Biochemist: An arginine juts from a helix of our target, a thermonuclease family protein from Rhizobiaceae, and both chains of an antibody Fv reach for it.

The target sequence is: MGLNQQSRTPAISGPFRKCGSVRHTCVVDGDTFWLDGVKIRIADIDTPEVSEPRCASEARLGARATDRLVSLLNGGAFDLEPLPDRDEDRYGRKLRIVVRNGRSIGDILVSEGLARTWSGRREPWC

The starting Fv is: VH: EVQLVQSGAEVKKPGESLKISCKGSGYTFTVSAVGWVRQMPGKGLEWMGLIWYYDLRTEYSPSFQGQVTISADKSITTAYLQWSSLKASDTAMYYCAREEFLKTEERLSWGQGTLVTVSS VL: DIVMTQTPLSSPVTLGQPASISCRSSQSLVLRDGSNLLSWLQQRPGQPPRLLIYEASNRASGVPDRFSGSGAGTDFTLKISRVEAEDVGVYYCMQDHQSPYTFGGGTKVEIK

The predicted pose of the binder on its target:
Amino acid sequence: MGLNQQSRTPAISGPFRKCGSVRHTCVVDGDTFWLDGVKIRIADIDTPEVSEPRCASEARLGARATDRLVSLLNGGAFDLEPLPDRDEDRYGRKLRIVVRNGRSIGDILVSEGLARTWSGRREPWC
Amino acid sequence: EVQLVQSGAEVKKPGESLKISCKGSGYTFTVSAVGWVRQMPGKGLEWMGLIWYYDLRTEYSPSFQGQVTISADKSITTAYLQWSSLKASDTAMYYCAREEFLKTEERLSWGQGTLVTVSS
Amino acid sequence: DIVMTQTPLSSPVTLGQPASISCRSSQSLVLRDGSNLLSWLQQRPGQPPRLLIYEASNRASGVPDRFSGSGAGTDFTLKISRVEAEDVGVYYCMQDHQSPYTFGGGTKVEIK
């Protein structure tokens, strides 16, 4: 009853910016960012591709999702919640849900049309 | 500031080949596409197609599929529009236009145009 | 193909008076985030096209605030609040919502 599972890091805040050549604390795209040299994949969503889009609509939405993630991460302290059974994807990215005040930041992107709830696979944006 | 500089005006005869260019400058590495637009004398604008720089994939309007070739050399940020055999009906002004996608306030930049005149 | 229909074909206007140009698309131009992929272009005599308005209502850099865009879905409007001599030219709407990209037929704005 007083059990407190301390599995999260201390509350985290920015400043974040879009990544340049130094990848320490910066946003890659709408579902991927670096924090203190660790690459984080936001596990509950999928966002449009920014580097290899298949159409103009994907390119535009991907750019907006990226900018929106920068502003959301800079909007205050947040926590990174791990998945129950899985710490990394096959690319070595940490799988985390970004939470502020008990609410998923990824869900905000979904509500704004900039992300989809992760379905278990990447679905096309065109 | 993005600038698109097109190759100079051309006077050609029917049956000749032609390749015109559109060189971009003033931007860093970004995802972008370069399109080609035809304007026949006294007429409106017609989209011909585009090319994506990152993989050189092309998209053509059905009206221009098989009529022209769009290509690019991304190492010099230059796109090309090419005819294997010109017709008199190819006489027109040709514009290139670049779409930028990495900013939320999207920009569309235009070249100055290349006048192509095809006559015997 | 998305058909873009502009009206009027010609808009003669007294200097300092407003002008209004309509563009209708045969299909919705709305993306998932609610934005509308409709642009307005200006082509002054002897010049290349110039971007005025993107995403239906946003002025491009350097465009005077007398130009405004409105509309959503399939119906769009460009307004010039007070026409100046430099505004003479042909105005086009354009969609890049899906390939092939298409233009309206153009509206000639001229001083009467």

Structural biologist: That is R60. The structures and outcomes here are all computed predictions, and real binding may differ. H: and L: mark the antibody's heavy and light chains, target residues have no prefix, and numbering is sequential along each chain. R60 forms salt bridges with H:E99 and L:D96, while R64, a turn along the helix, pairs with L:D33 and L:E55. The heavy chain also covers the loop from S51 to C55.

Biochemist: Take H:R57W, in CDR-H2. The arginine hydrogen-bonds to the backbone of P53 and R54, and lies against R54 despite their like charges. Does the mutant improve on the parent sequence?

Structural biologist: No, predicted binding declines sharply, and the antibody has no reliable placement. Tryptophan removes the repulsion, but probably cannot reproduce arginine's hydrogen bonds to the loop.

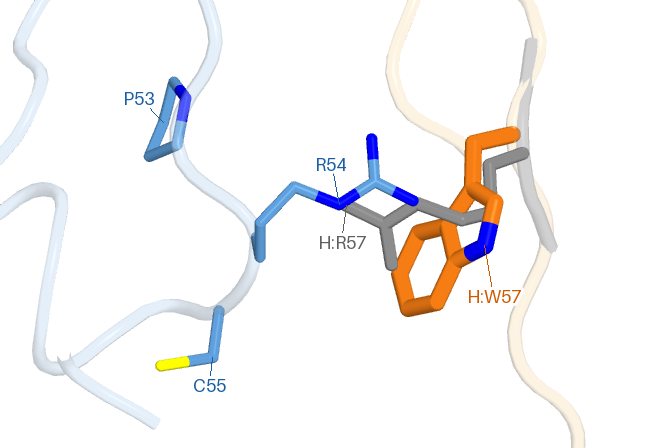
H:R57W is overlaid on the parent pose near P53, R54 and C55, with the old side chain gray, the new one orange and target residues blue. The close-ups each come from a single predicted structure, whose polar contacts are dashed; some don't hold up in repeat predictions, and the text doesn't count them.

Biochemist: In CDR-H3, H:E106 has no consistent target contact. Would H:E106W help or hurt?

Structural biologist: It is predicted to hurt badly, leaving the binding geometry uncertain. The parent's contacts don't explain this, though losing an acid near an arginine-rich surface could matter.

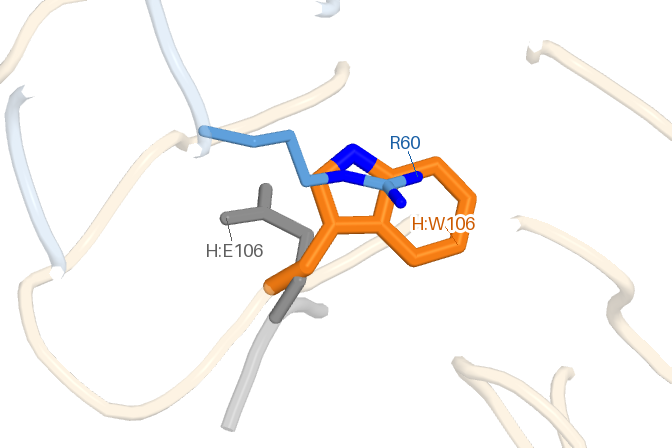
H:E106W is shown with target R60.

Biochemist: H:W52 in CDR-H2 rests against P53, C55, A56 and A59. What happens to binding with H:W52Q?

Structural biologist: It likely drops a long way, and no convincing complex emerges. Glutamine is smaller and polar, so presumably it cannot cover this nonpolar patch as the indole ring does.

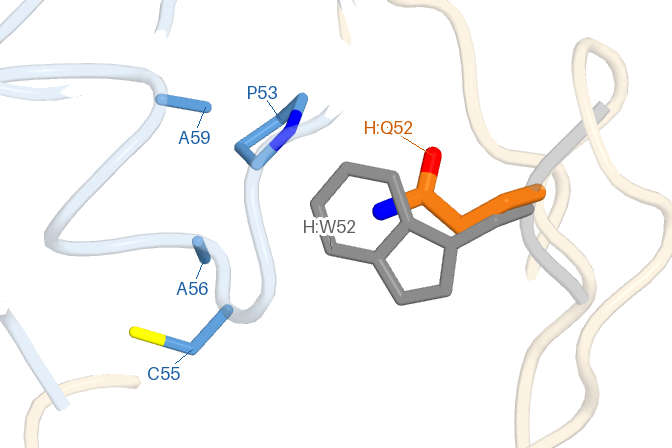
H:W52Q is overlaid on the parent pose beside P53, C55, A56 and A59.

Biochemist: Consider L:L31H in CDR-L1 with L:D96T and L:Y101F in CDR-L3. The leucine touches S57 and L61, the aspartate pairs with R60, and the tyrosine grazes A56. Is binding improved?

Structural biologist: No, it is expected to be much weaker, and the docking is unresolved. Losing a partner for R60 is a plausible cause, but the mutations can't be separated.

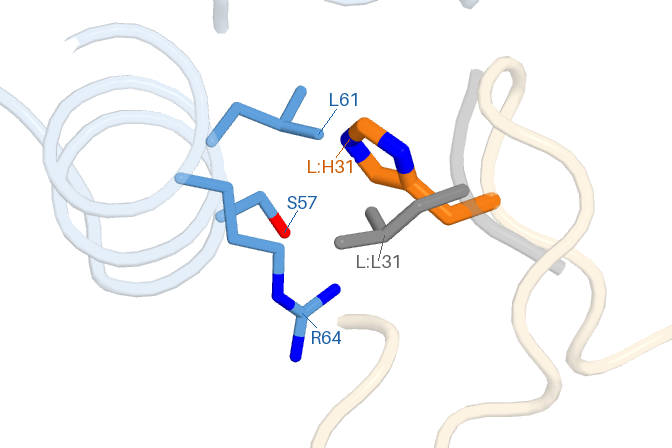
L:L31H is overlaid on the parent pose near S57, L61 and R64.

Biochemist: Back at the tryptophan covering P53, C55, A56 and A59, would H:W52A help or hurt?

Structural biologist: Hurt, and severely, in a prediction that gives no dependable pose. Alanine is nonpolar but tiny. Together with the glutamine result, that suggests the patch needs a broad surface against it.

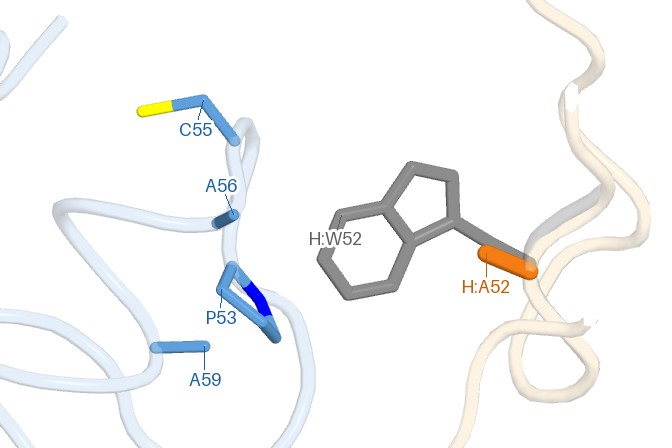
H:W52A is overlaid on the parent pose beside P53, C55, A56 and A59.

Biochemist: What happens with H:W52P, H:Y54W and H:T104H together? Besides that same tryptophan, this replaces a tyrosine that lies against E52 and P53 and hydrogen-bonds to their backbone, and a CDR-H3 threonine with no stable contact.

Structural biologist: Binding likely falls steeply, with no clear arrangement of the partners. Removing H:W52 may be enough, given the single mutants, and proline could also distort CDR-H2.

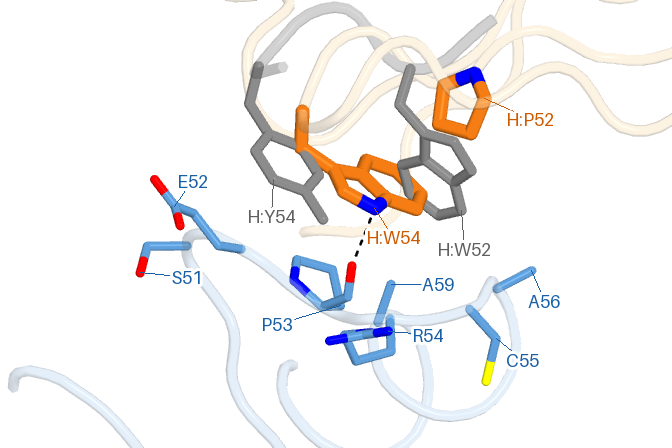
H:Y54W and H:W52P are shown with target residues S51 through A56 and A59.

Biochemist: L:R32 in CDR-L1 touches L61, G113, R116 and W125, with its charge close to that of R116. Does L:R32L bind better than the parent sequence?

Structural biologist: Yes, predicted binding improves. Leucine keeps the contacts with G113 and W125, and L:L37 now reaches S57. The likely benefit is retaining nonpolar packing without repelling R116. This mutant becomes the parent sequence.

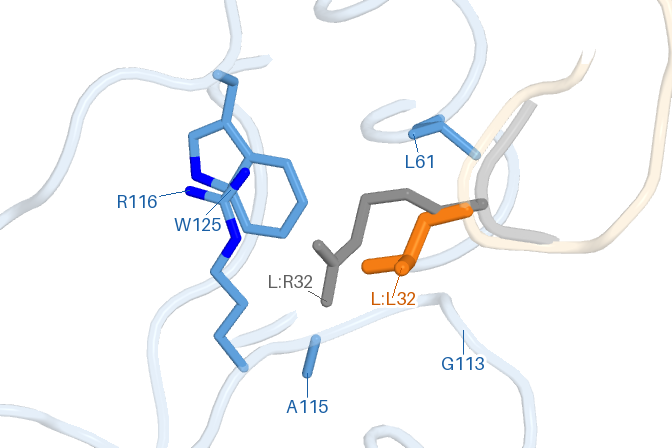
L:R32L is shown with L61, G113, R116 and W125.

Biochemist: Would H:V31K, H:E59S and L:D33T help or hurt? The CDR-H1 valine contacts S51 and P53, and the CDR-H2 glutamate brushes R54. The CDR-L1 aspartate pairs with R64 while touching L61, G113 and L114.

Structural biologist: They are expected to hurt greatly, and no trustworthy interface remains to inspect. Threonine cannot keep the salt bridge, and lysine adds positive charge near a basic site. Either could contribute.

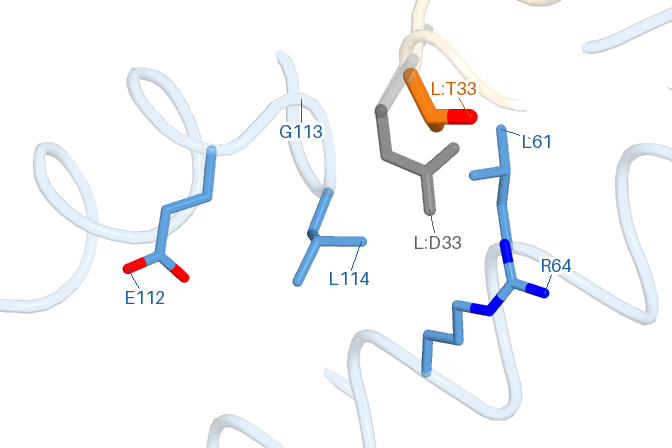
L:D33T is overlaid on the parent pose near L61, R64, G113 and L114.

Biochemist: L:E55 in CDR-L2 is the other acid paired with R64. What happens with L:E55D?

Structural biologist: Binding likely goes up, so this mutation joins the parent sequence. Aspartate makes the same salt bridge, and the contacts alone don't explain the gain. Perhaps the shorter side chain gives up less freedom on pairing.

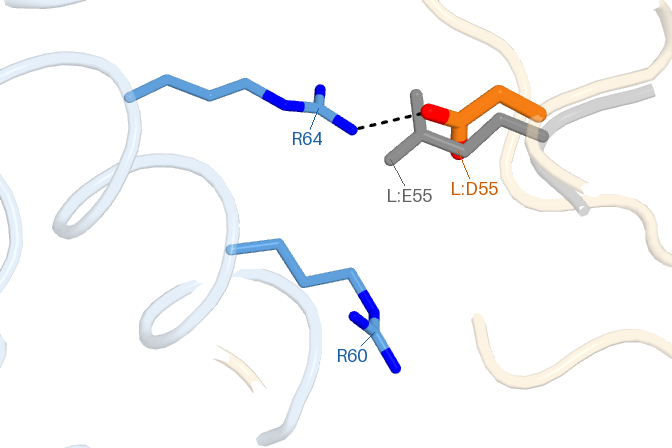
L:E55D is shown with R60 and R64.

Biochemist: Now H:L102F, L:L32Y and L:D33L. H:L102 in CDR-H3 skims A63, L:L32 meets G113 and W125, and L:D33 bridges to R64 beside L61, G113 and L114. Is binding improved?

Structural biologist: No, modelled binding declines heavily, without a credible pose. An acid facing R64 is again removed, although crowding by either new aromatic ring is also possible.

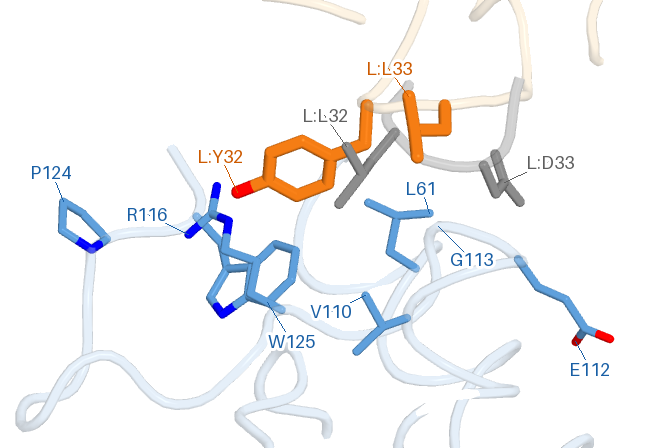
L:D33L and L:L32Y are overlaid on the parent pose near L61, G113, R116 and W125.

Biochemist: H:K103 in CDR-H3 makes no lasting contact. Would H:K103A help or hurt?

Structural biologist: Neither, really, as predicted binding is about level. Alanine settles against A63, R64 and D67, but those contacts apparently add little. The parent sequence keeps its lysine.

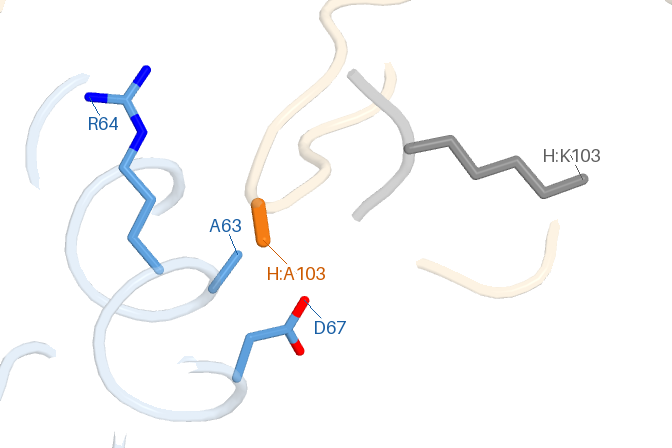
H:K103A is shown near A63, R64 and D67, with the parent overlaid on the mutant pose.

Biochemist: What happens with H:Y54F, H:R57K and L:H97N? The tyrosine hydrogen-bonds to the backbone of E52 and P53, and the arginine to that of P53 and R54. The CDR-L3 histidine bonds to S57 through its own backbone.

Structural biologist: Binding likely goes far down, and the antibody's position becomes uncertain. The heavy-chain swaps look conservative, yet phenylalanine lacks the hydroxyl and lysine lacks arginine's flat array of hydrogen-bond donors. No single mutation can be blamed.

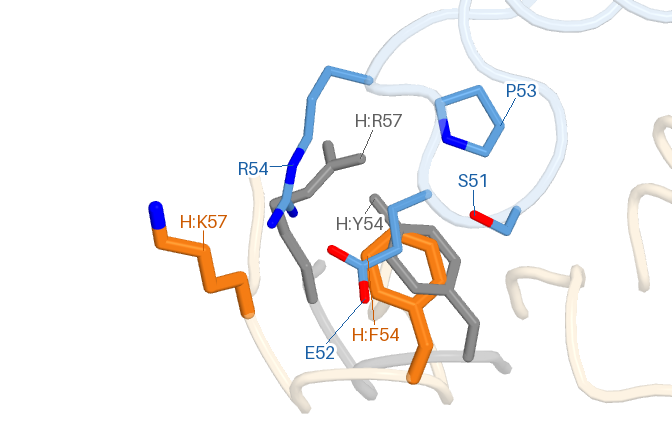
H:Y54F and H:R57K are shown with S51, E52, P53 and R54.

Biochemist: L:L31Y changes only the leucine lying against S57 and L61. Does it improve on the parent sequence?

Structural biologist: No, computed binding is far poorer. Tyrosine keeps both contacts and adds a hydrogen bond to the W125 backbone. However, L:L32 loses G113, L:D33 loses L114, and H:Y54 loses its bond to E52. The larger ring seems to shift the rest of the interface.

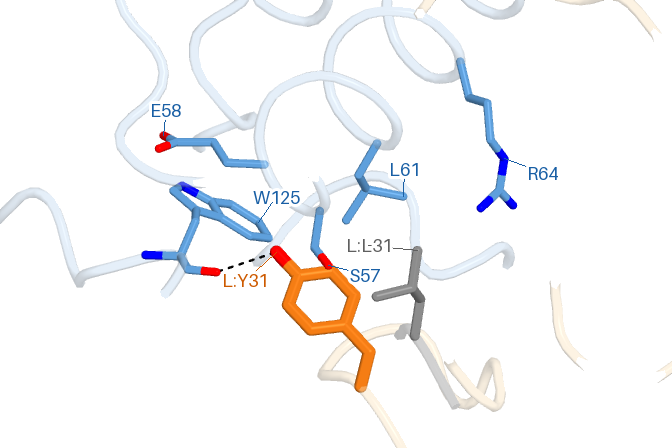
L:L31Y is shown with S57, E58, L61, R64 and W125.

Biochemist: Would H:Y54G, H:K103A and L:L31I help or hurt? They replace the tyrosine bonded to E52 and P53, the lysine with no regular partner, and that leucine on S57 and L61.

Structural biologist: They are predicted to help, and all three enter the parent sequence. Glycine makes no persistent contact, alanine touches D67, and isoleucine keeps L61. H:D55 now lies against E52 despite their like charges, while H:V31 loses S51 and L:H97 loses its bond to S57. These contacts don't readily explain the gain. H:K103A is neutral alone, which points to the other mutations or to the combination.

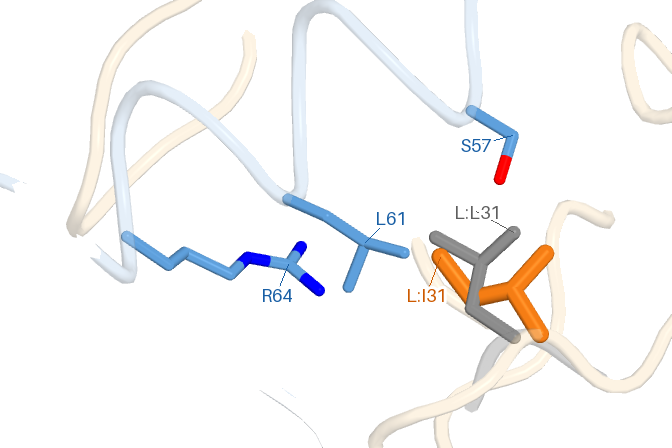
L:L31I is shown with S57, L61 and R64.

Biochemist: What happens with H:R57N, H:F101R and L:L37D? The arginine holds the backbone of P53 and R54, the CDR-H3 phenylalanine covers A56, A59 and R60, and the CDR-L1 leucine touches S57 and R60.

Structural biologist: Binding likely plunges, with no well-defined complex. Asparagine may not reach the loop, a new arginine could repel R60, and aspartate gives up nonpolar surface. Their separate shares are unknown.

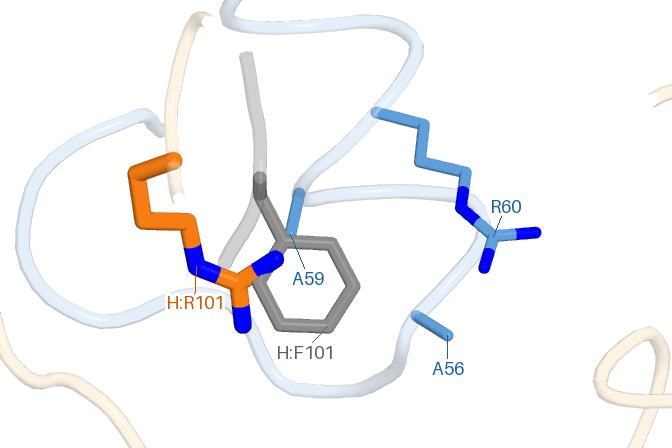
H:F101R is overlaid on the parent pose near A56, A59 and R60.

Biochemist: L:D33K replaces the aspartate that pairs with R64 and touches L61, G113 and L114. Is binding improved?

Structural biologist: No, predicted binding declines drastically, and the Fv cannot be placed reliably. Lysine probably turns attraction to R64 into repulsion. A need for an acid here would also fit the combined mutants carrying threonine or leucine.

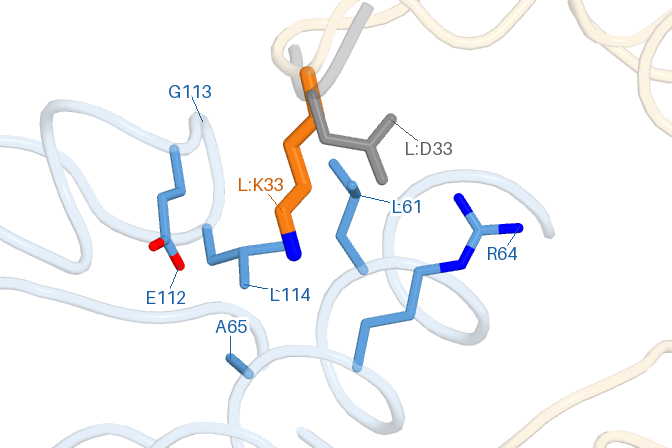
L:D33K is overlaid on the parent pose near L61, R64, G113 and L114.

Biochemist: Which sequence comes out best overall?

Structural biologist: The one carrying H:Y54G, H:K103A, L:L31I, L:R32L and L:E55D, which is predicted to bind far better than the start, with a confidently modelled interface: VH: EVQLVQSGAEVKKPGESLKISCKGSGYTFTVSAVGWVRQMPGKGLEWMGLIWYGDLRTEYSPSFQGQVTISADKSITTAYLQWSSLKASDTAMYYCAREEFLATEERLSWGQGTLVTVSS VL: DIVMTQTPLSSPVTLGQPASISCRSSQSLVILDGSNLLSWLQQRPGQPPRLLIYDASNRASGVPDRFSGSGAGTDFTLKISRVEAEDVGVYYCMQDHQSPYTFGGGTKVEIK

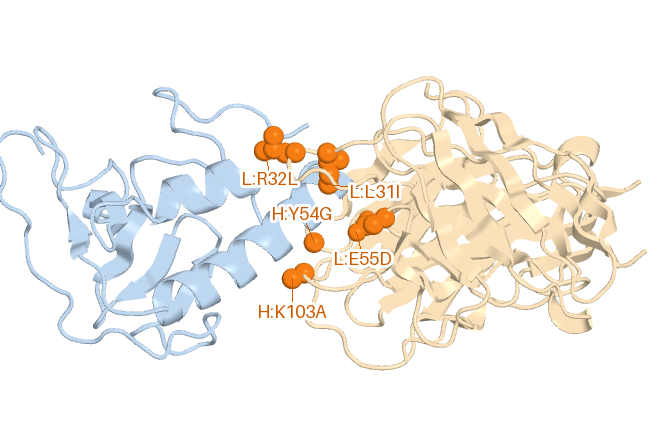
The whole final complex has the target in pale blue, the binder in pale orange and side chains that differ from the start as orange spheres.

Biochemist: So what does this target want from a binder?

Structural biologist: The predictions favor acids around the two helical arginines. In the final complex, H:E99, H:E106 and L:D96 pair with R60, which may explain the cost of H:E106W. L:D33 and L:D55 pair with R64, supported by a hydrogen bond from L:S35.

They also favor a broad aromatic at H:W52 and arginine's hydrogen bonds from H:R57 to the target loop. H:F101 and L:L37 pack around R60, though neither is mutated alone. Medium-sized aliphatic side chains, L:I31 and L:L32, suit the patch formed by L61, G113 and W125, while H:Y54 is dispensable, at least alongside its accompanying mutations.

They argue against positive charge facing R64 or R116, shrinking H:W52, and putting a bulky ring in place of L:I31, where an extra hydrogen bond comes with lost contacts elsewhere.